# Mutating a minibinder against Tetrahymena Tctex-type 1 dynein light chain

A cysteine on an exposed β-strand marks this binding site on the dynein light chain Tctex-type 1 protein of Tetrahymena thermophila. Two aromatic rings from the starting design, a 67-residue minibinder, rest against it.

Target sequence: MGDTDKEYISEEVQKAIDDSVKQVFGIKDDSSQVTITYNKDKVNLWTQQIIDYTIRGLNKLGKHFKYCVTAILQQTNHAGISVQITAYQDTNTDGSLIQCYEINDIYAIVSVFAMAV

Starting binder: MVEILAIYPDGFEERITIEADEPVDVEIEFAALSDDGVARHSASVPVDPDDDDDPRRERVVIEVEEN

All structures and outcomes here come from computational predictions assessed at the interface, not from measurements.

The cysteine is target Cys68. Binder strand 3 pairs with its strand through backbone hydrogen bonds to target Tyr67, Val69, Ala71 and Leu73, while its side chains reach a neighboring target helix. Binder strand 2 pairs similarly with target Ser82, Gln84 and Thr86.

Each round mutates the parent sequence, meaning the best design so far, and only a variant that ranks higher replaces it. Residues belong to the binder unless marked as the target's.

## Round 1: S42Q

Ser42, on strand 4, only grazes target Asn44 and Gln48. With glutamine here, the design ranks far lower. Gln42 finds no stable partner, while Asp21 loses a hydrogen bond to target Gly80 and Ala31 loses contact with target Ile55. The longer side chain may disturb how the binder sits.

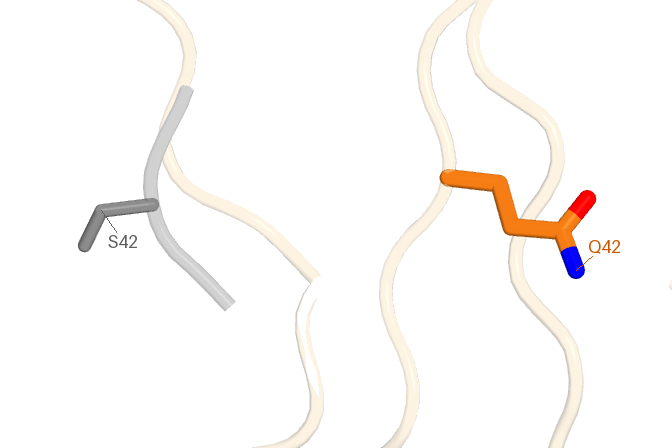
S42Q, with the old side chain (gray) overlaid on the new (orange); target residues, blue in close-ups, are too distant to appear. Dashes in these pictures mark polar contacts in a single prediction; only those that persist from model to model count as bonds in the text.

## Round 2: R15P

Arg15, on strand 2, makes a backbone hydrogen bond with target Thr86. Proline brings a large predicted loss, and the binder cannot be placed reliably. Proline lacks an amide hydrogen and constrains the backbone, so it probably interrupts strand pairing.

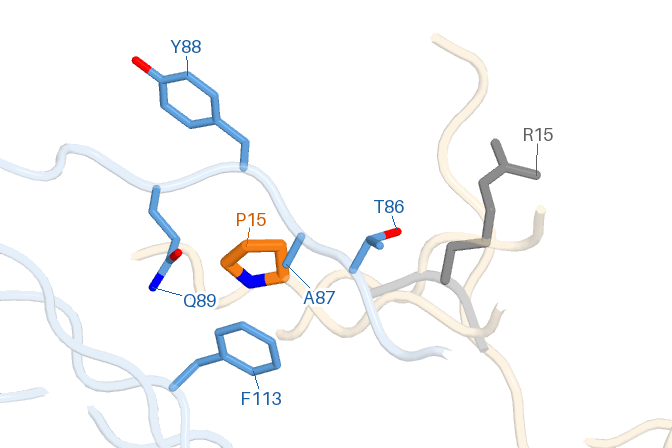
R15P overlaid on the parent pose, near target Thr86, Ala87 and Tyr88.

## Round 3: A20L+E29D+F30E

Ala20, on strand 2, brushes target Gly80 and Ile81. On strand 3, Glu29 pairs with target Ala71 and lies against Thr47, Gln48 and Ile51 of the target helix, while Phe30 covers target Thr70. The variant ranks far lower, with no dependable binding arrangement. Shortening residue 29 and replacing a ring with a charge could both cost packing, but their effects cannot be separated.

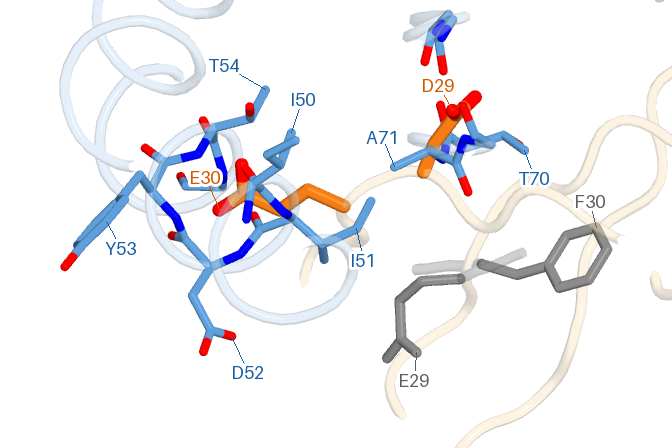
E29D and F30E on the parent pose, with target Ile51, Thr70 and Ala71.

## Round 4: L33F

Leu33 ends strand 3, pairing with target Tyr67 and nestling among target Ile55, Asn59 and Tyr67. The ranking is essentially unchanged, so leucine stays. Phe33 keeps these contacts and adds target Leu58, but Ala31 loses target Ile55, perhaps an even trade.

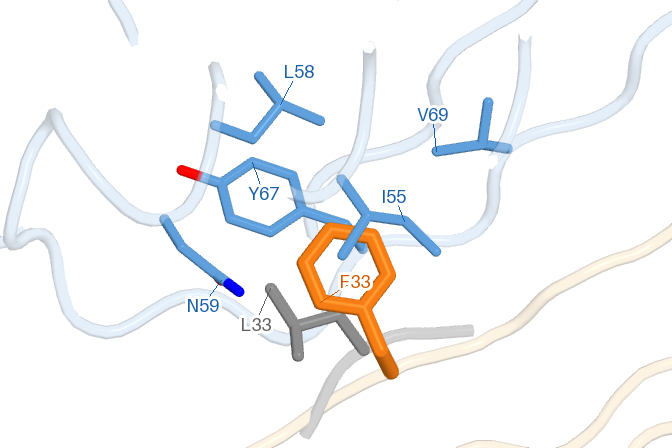
L33F among target Ile55, Leu58, Asn59 and Tyr67.

## Round 5: E14G+I28H+A31S

Glu14, on strand 2, hydrogen-bonds to target Thr70 and touches target Ile85 and Phe113. On strand 3, Ile28 meets target Ile72, and Ala31 pairs with target Val69 while contacting target Ile51 and Ile55. The predicted loss is large, and the binder's position becomes uncertain. Glycine may loosen its strand, and the two polar replacements may suit their hydrophobic neighbors poorly.

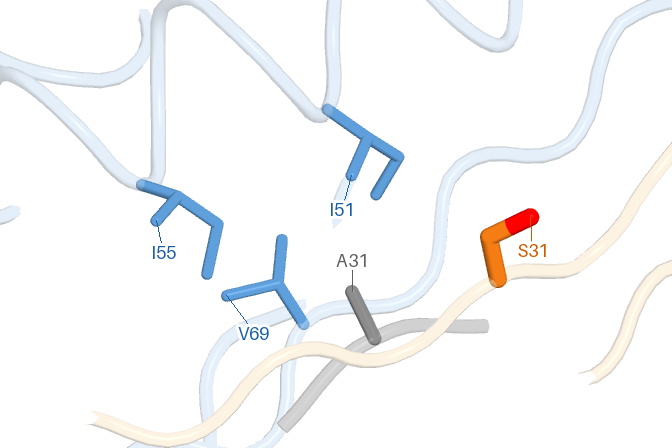
A31S on the parent pose, beside target Ile51, Ile55 and Val69.

## Round 6: R15E

This mutation reverses the charge of Arg15, the backbone partner of target Thr86. The variant ranks higher and becomes the parent sequence. Glu15 keeps the same hydrogen bond, and Ala32 eases away from target Cys68. These contacts do not explain the gain.

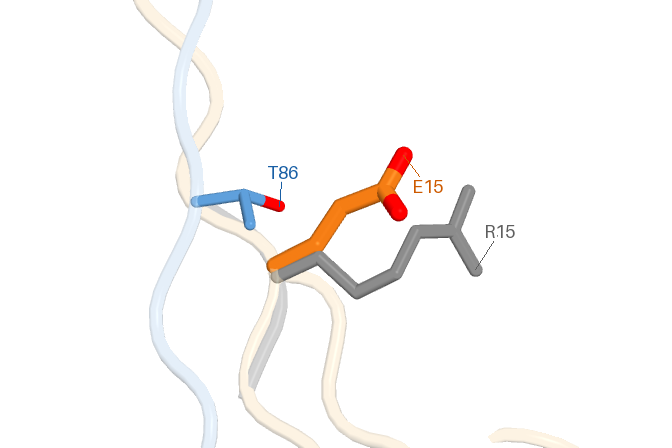
R15E beside target Thr86.

## Round 7: A32E

Ala32, on strand 3, now only skims target Lys66, Tyr67 and Cys68. Glutamate ranks far lower and leaves no trustworthy model of the complex. A likely reason is the cost of stripping water from a charged group to fit it beside the target cysteine.

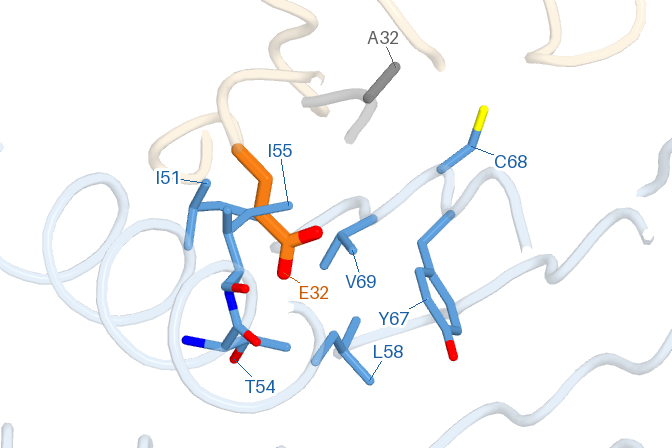
A32E on the parent pose, near target Tyr67, Cys68 and Val69.

## Round 8: I16Y

Ile16, on strand 2, sits against target Ile72 and Ile85. Tyrosine produces a large predicted loss. Tyr16 retains target Ile85 but gives up target Ile72, and it hydrogen-bonds to target Thr70 while Glu14 loses its own bond there. Ala31 also leaves target Ile55. The new hydrogen bond seems merely to displace an existing one, at the expense of hydrophobic fit.

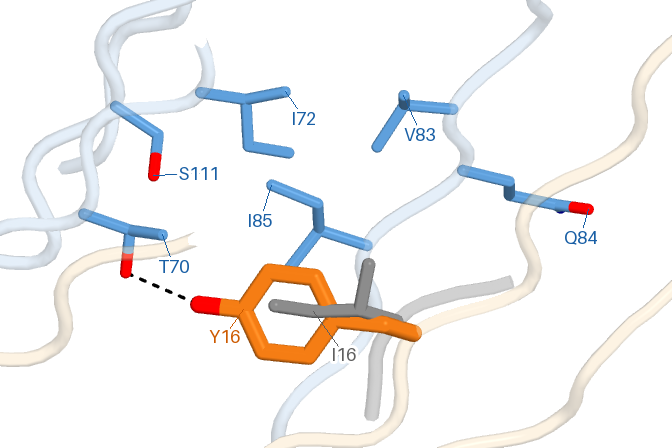
I16Y with target Thr70, Ile72 and Ile85.

## Round 9: E22D

Glu22 lies in a loop, in faint contact with target His78 and Ala79. Aspartate ranks about the same and is not kept. Asp22 settles against target Ala79, suggesting that this edge of the interface accepts either acidic side chain.

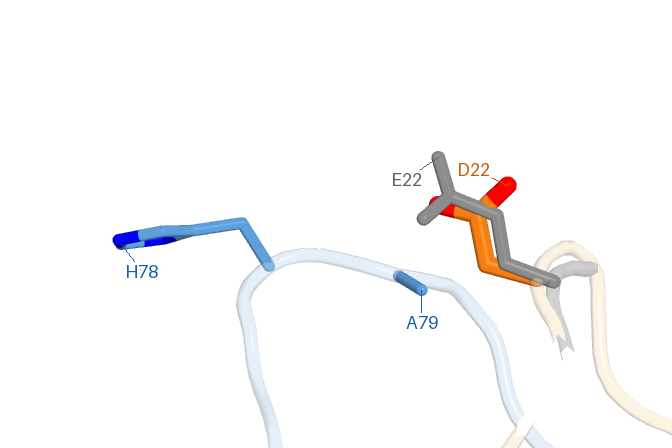
E22D beside target His78 and Ala79.

## Round 10: E13K+I28T+L33V

Glu13, on strand 2, lightly touches target Thr86, Ala87 and Tyr88. Ile28 contacts target Ile72, and Leu33 now reaches target Ile55, Leu58, Asn59 and Tyr67. Together the mutations rank far lower, and no convincing placement emerges. The smaller side chains at 28 and 33 may leave hydrophobic surface uncovered, though the charge reversal could also contribute.

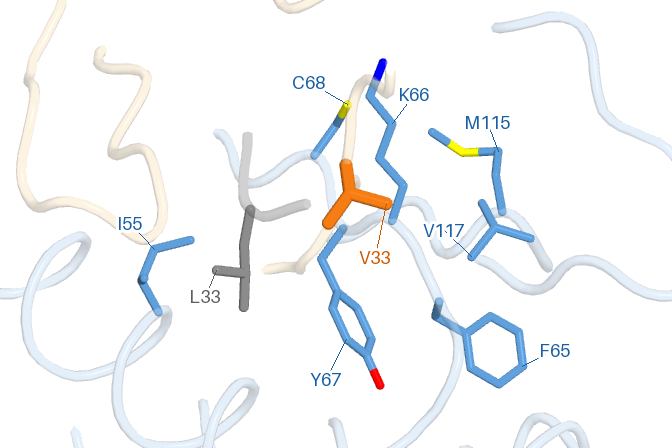
L33V on the parent pose, near target Ile55, Phe65 and Tyr67.

## Round 11: F12Q+F30E+L33V

Phe12, on strand 2, lies across target Cys68, Ala87, Phe113 and Met115. Phe30 covers target Thr70, and Leu33 bridges the target's helix and its Tyr67. A large predicted loss follows, with the binding geometry unresolved. Each mutation removes nonpolar bulk, a plausible cause, although none can be blamed individually.

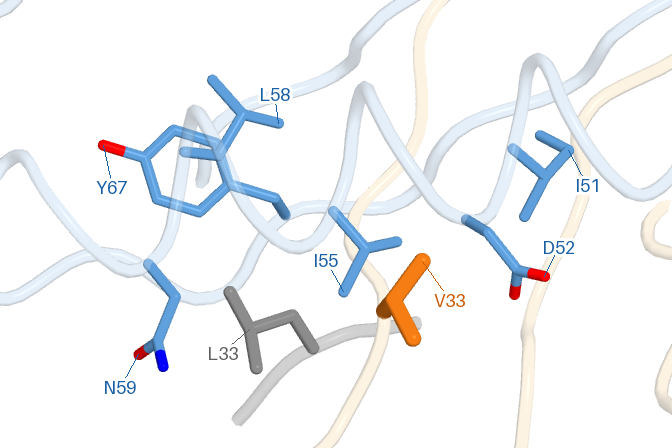
L33V on the parent pose, with target Ile55, Leu58, Asn59 and Tyr67.

## Round 12: E14L

Glu14 holds target Thr70 by a hydrogen bond while resting on target Ile85 and Phe113. The leucine variant ranks far lower. The binder shifts: Leu14 meets target Cys68, and Met1 and Val2 engage target Gln84. Tyr8 leaves target Cys68, Phe12 leaves target Ala87, and Asp10 loses a salt bridge to target Lys66. Glutamate's directional bond may help align the strands in a way that nonpolar contact cannot.

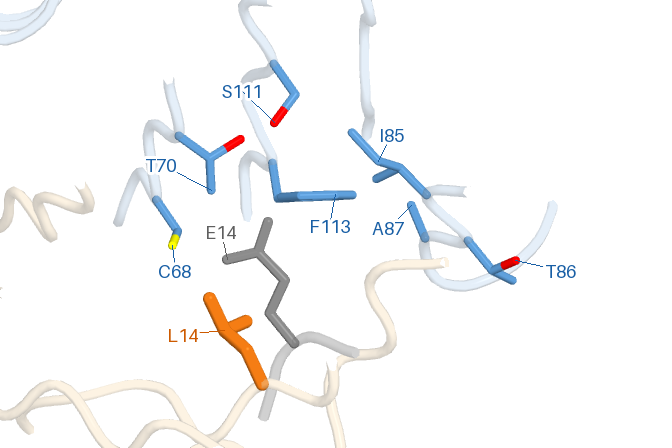
E14L with target Cys68, Thr70, Ile85 and Phe113.

## Round 13: E14D+E19Q+E29P

Glu14 bonds to target Thr70, while the backbones of Glu19 and Glu29 pair with target Ser82 and Ala71, respectively. The result is a large predicted loss, without a reliable bound structure. Proline within strand 3 is a natural suspect, but the shorter Asp14 may also fall short of its partner.

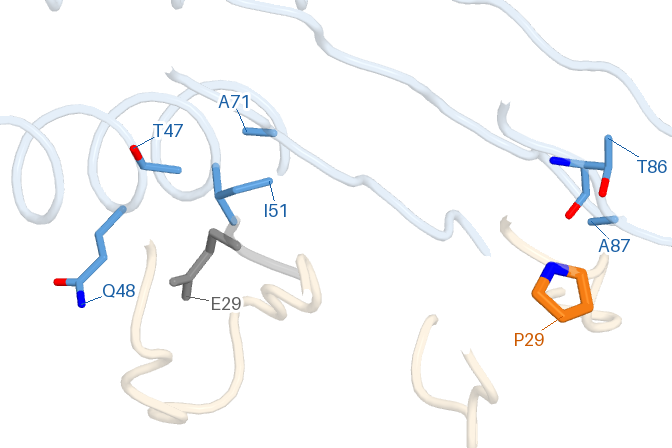
E29P on the parent pose, near target Thr47, Gln48, Ile51 and Ala71.

## Round 14: T17I+E19R+A32L

Thr17 and Glu19, on strand 2, pair with target Gln84 and Ser82, while Ala32 scarcely reaches target Cys68. This combination gives a predicted gain, and all three mutations enter the parent sequence.

Ile17 and Arg19 preserve the pairing, and Leu32 presses against target Cys68. Glu15 gains a hydrogen bond to target Tyr88 and Val38 meets target Ile55, although Ala31 loses that contact and Glu14 leaves target Phe113. Leucine may fill space that suits a nonpolar group better than glutamate, and β-branched isoleucine suits a strand, but no mutation's contribution is isolated.

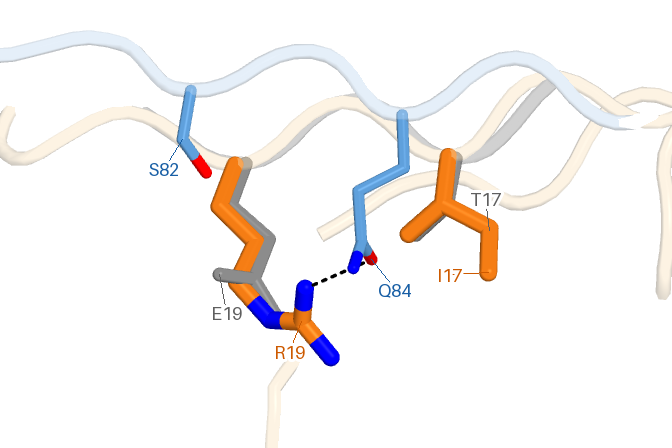
E19R and T17I opposite target Ser82 and Gln84.

## Round 15: E15D+R19F+A31K

Glu15 pairs with target Thr86 and both touches and hydrogen-bonds to target Tyr88. Arg19 and Ala31 pair with target Ser82 and Val69. The variant ranks far lower.

All three backbone pairings survive, and Lys31 adds a salt bridge to target Asp52 and contact with target Ile51 and Ile55. However, Asp15 misses target Tyr88, Glu13 loses its backbone bond to that residue, and Ile16 leaves target Ile72. Lysine may crowd the helix, or aspartate may be too short. New contacts need not add up to a better interface.

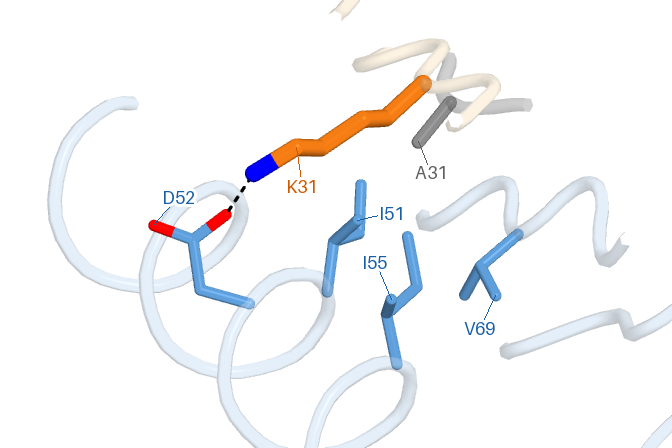
A31K among target Ile51, Asp52, Ile55 and Val69.

## Round 16: E27Y

Glu27, on strand 3, pairs with target Leu73 and leans on target Val43. Tyrosine leaves the ranking about level and is not adopted. Tyr27 makes the same contacts, suggesting that the backbone matters more here than the charge.

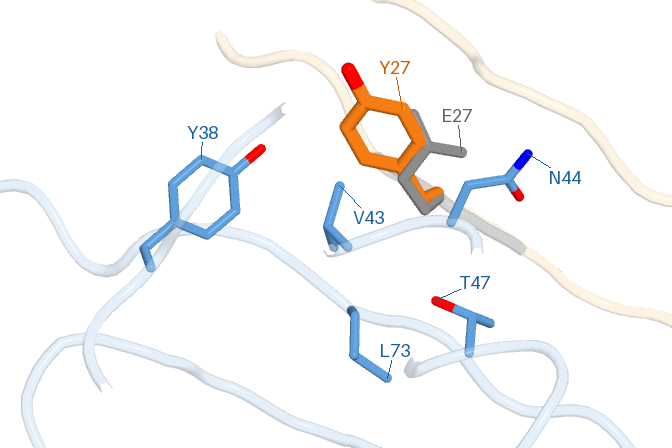
E27Y near target Val43, Asn44 and Leu73.

## Round 17: R19Q

Arg19 engages target Ser82 through its backbone. Glutamine brings no clear predicted gain or loss, so arginine remains. Gln19 keeps the pairing, which suggests that the gain in round 14 does not require a positive charge here.

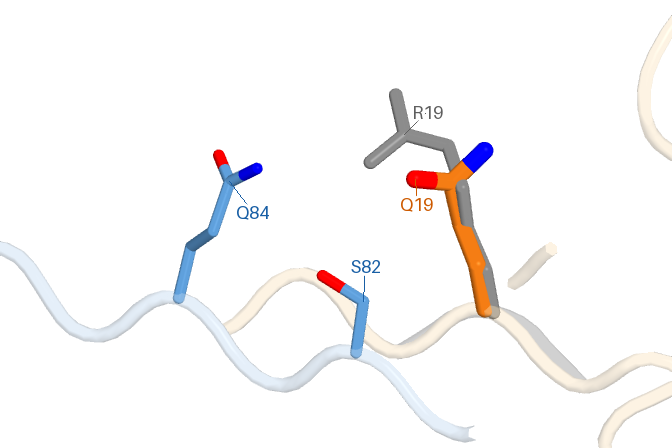
R19Q beside target Ser82 and Gln84.

## What this target wants from a binder

The best design comes from round 14. It carries R15E+T17I+E19R+A32L and ranks far higher than the start, with a confidently predicted interface.

Final binder: MVEILAIYPDGFEEEIIIRADEPVDVEIEFALLSDDGVARHSASVPVDPDDDDDPRRERVVIEVEEN

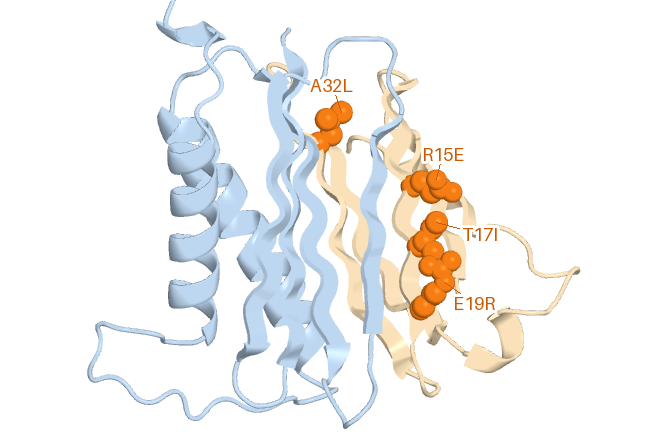
The final complex, with the target pale blue, the binder pale orange and the side chains of R15E+T17I+E19R+A32L as orange spheres.

The predictions favor two well-paired binder strands. Positions 13, 15, 17 and 19 bond to the target backbone from Tyr88 to Ser82, and positions 27, 29, 31 and 33 do so from target Leu73 to Tyr67. Side chains have some freedom at 19 and 27, and at loop position 22.

Around this framework, the models favor hydrophobic cover: Tyr8, Phe12 and Leu32 around target Cys68, Ile16 and Ile28 on target Ile72, Phe30 on target Thr70, and leucine or phenylalanine at 33 against the target helix. They also favor glutamate at 14 and 15, reaching target Thr70 and Tyr88. Asp10 and Arg40 add salt bridges to target Lys66 and Asp52, though neither is tested by mutation.

The predictions argue against proline in the paired strands, leucine at 14, tyrosine at 16, glutamate at 32 and glutamine at 42. They also disfavor smaller or more polar replacements for the hydrophobic residues, and lysine at 31, although that evidence comes only from combined mutations.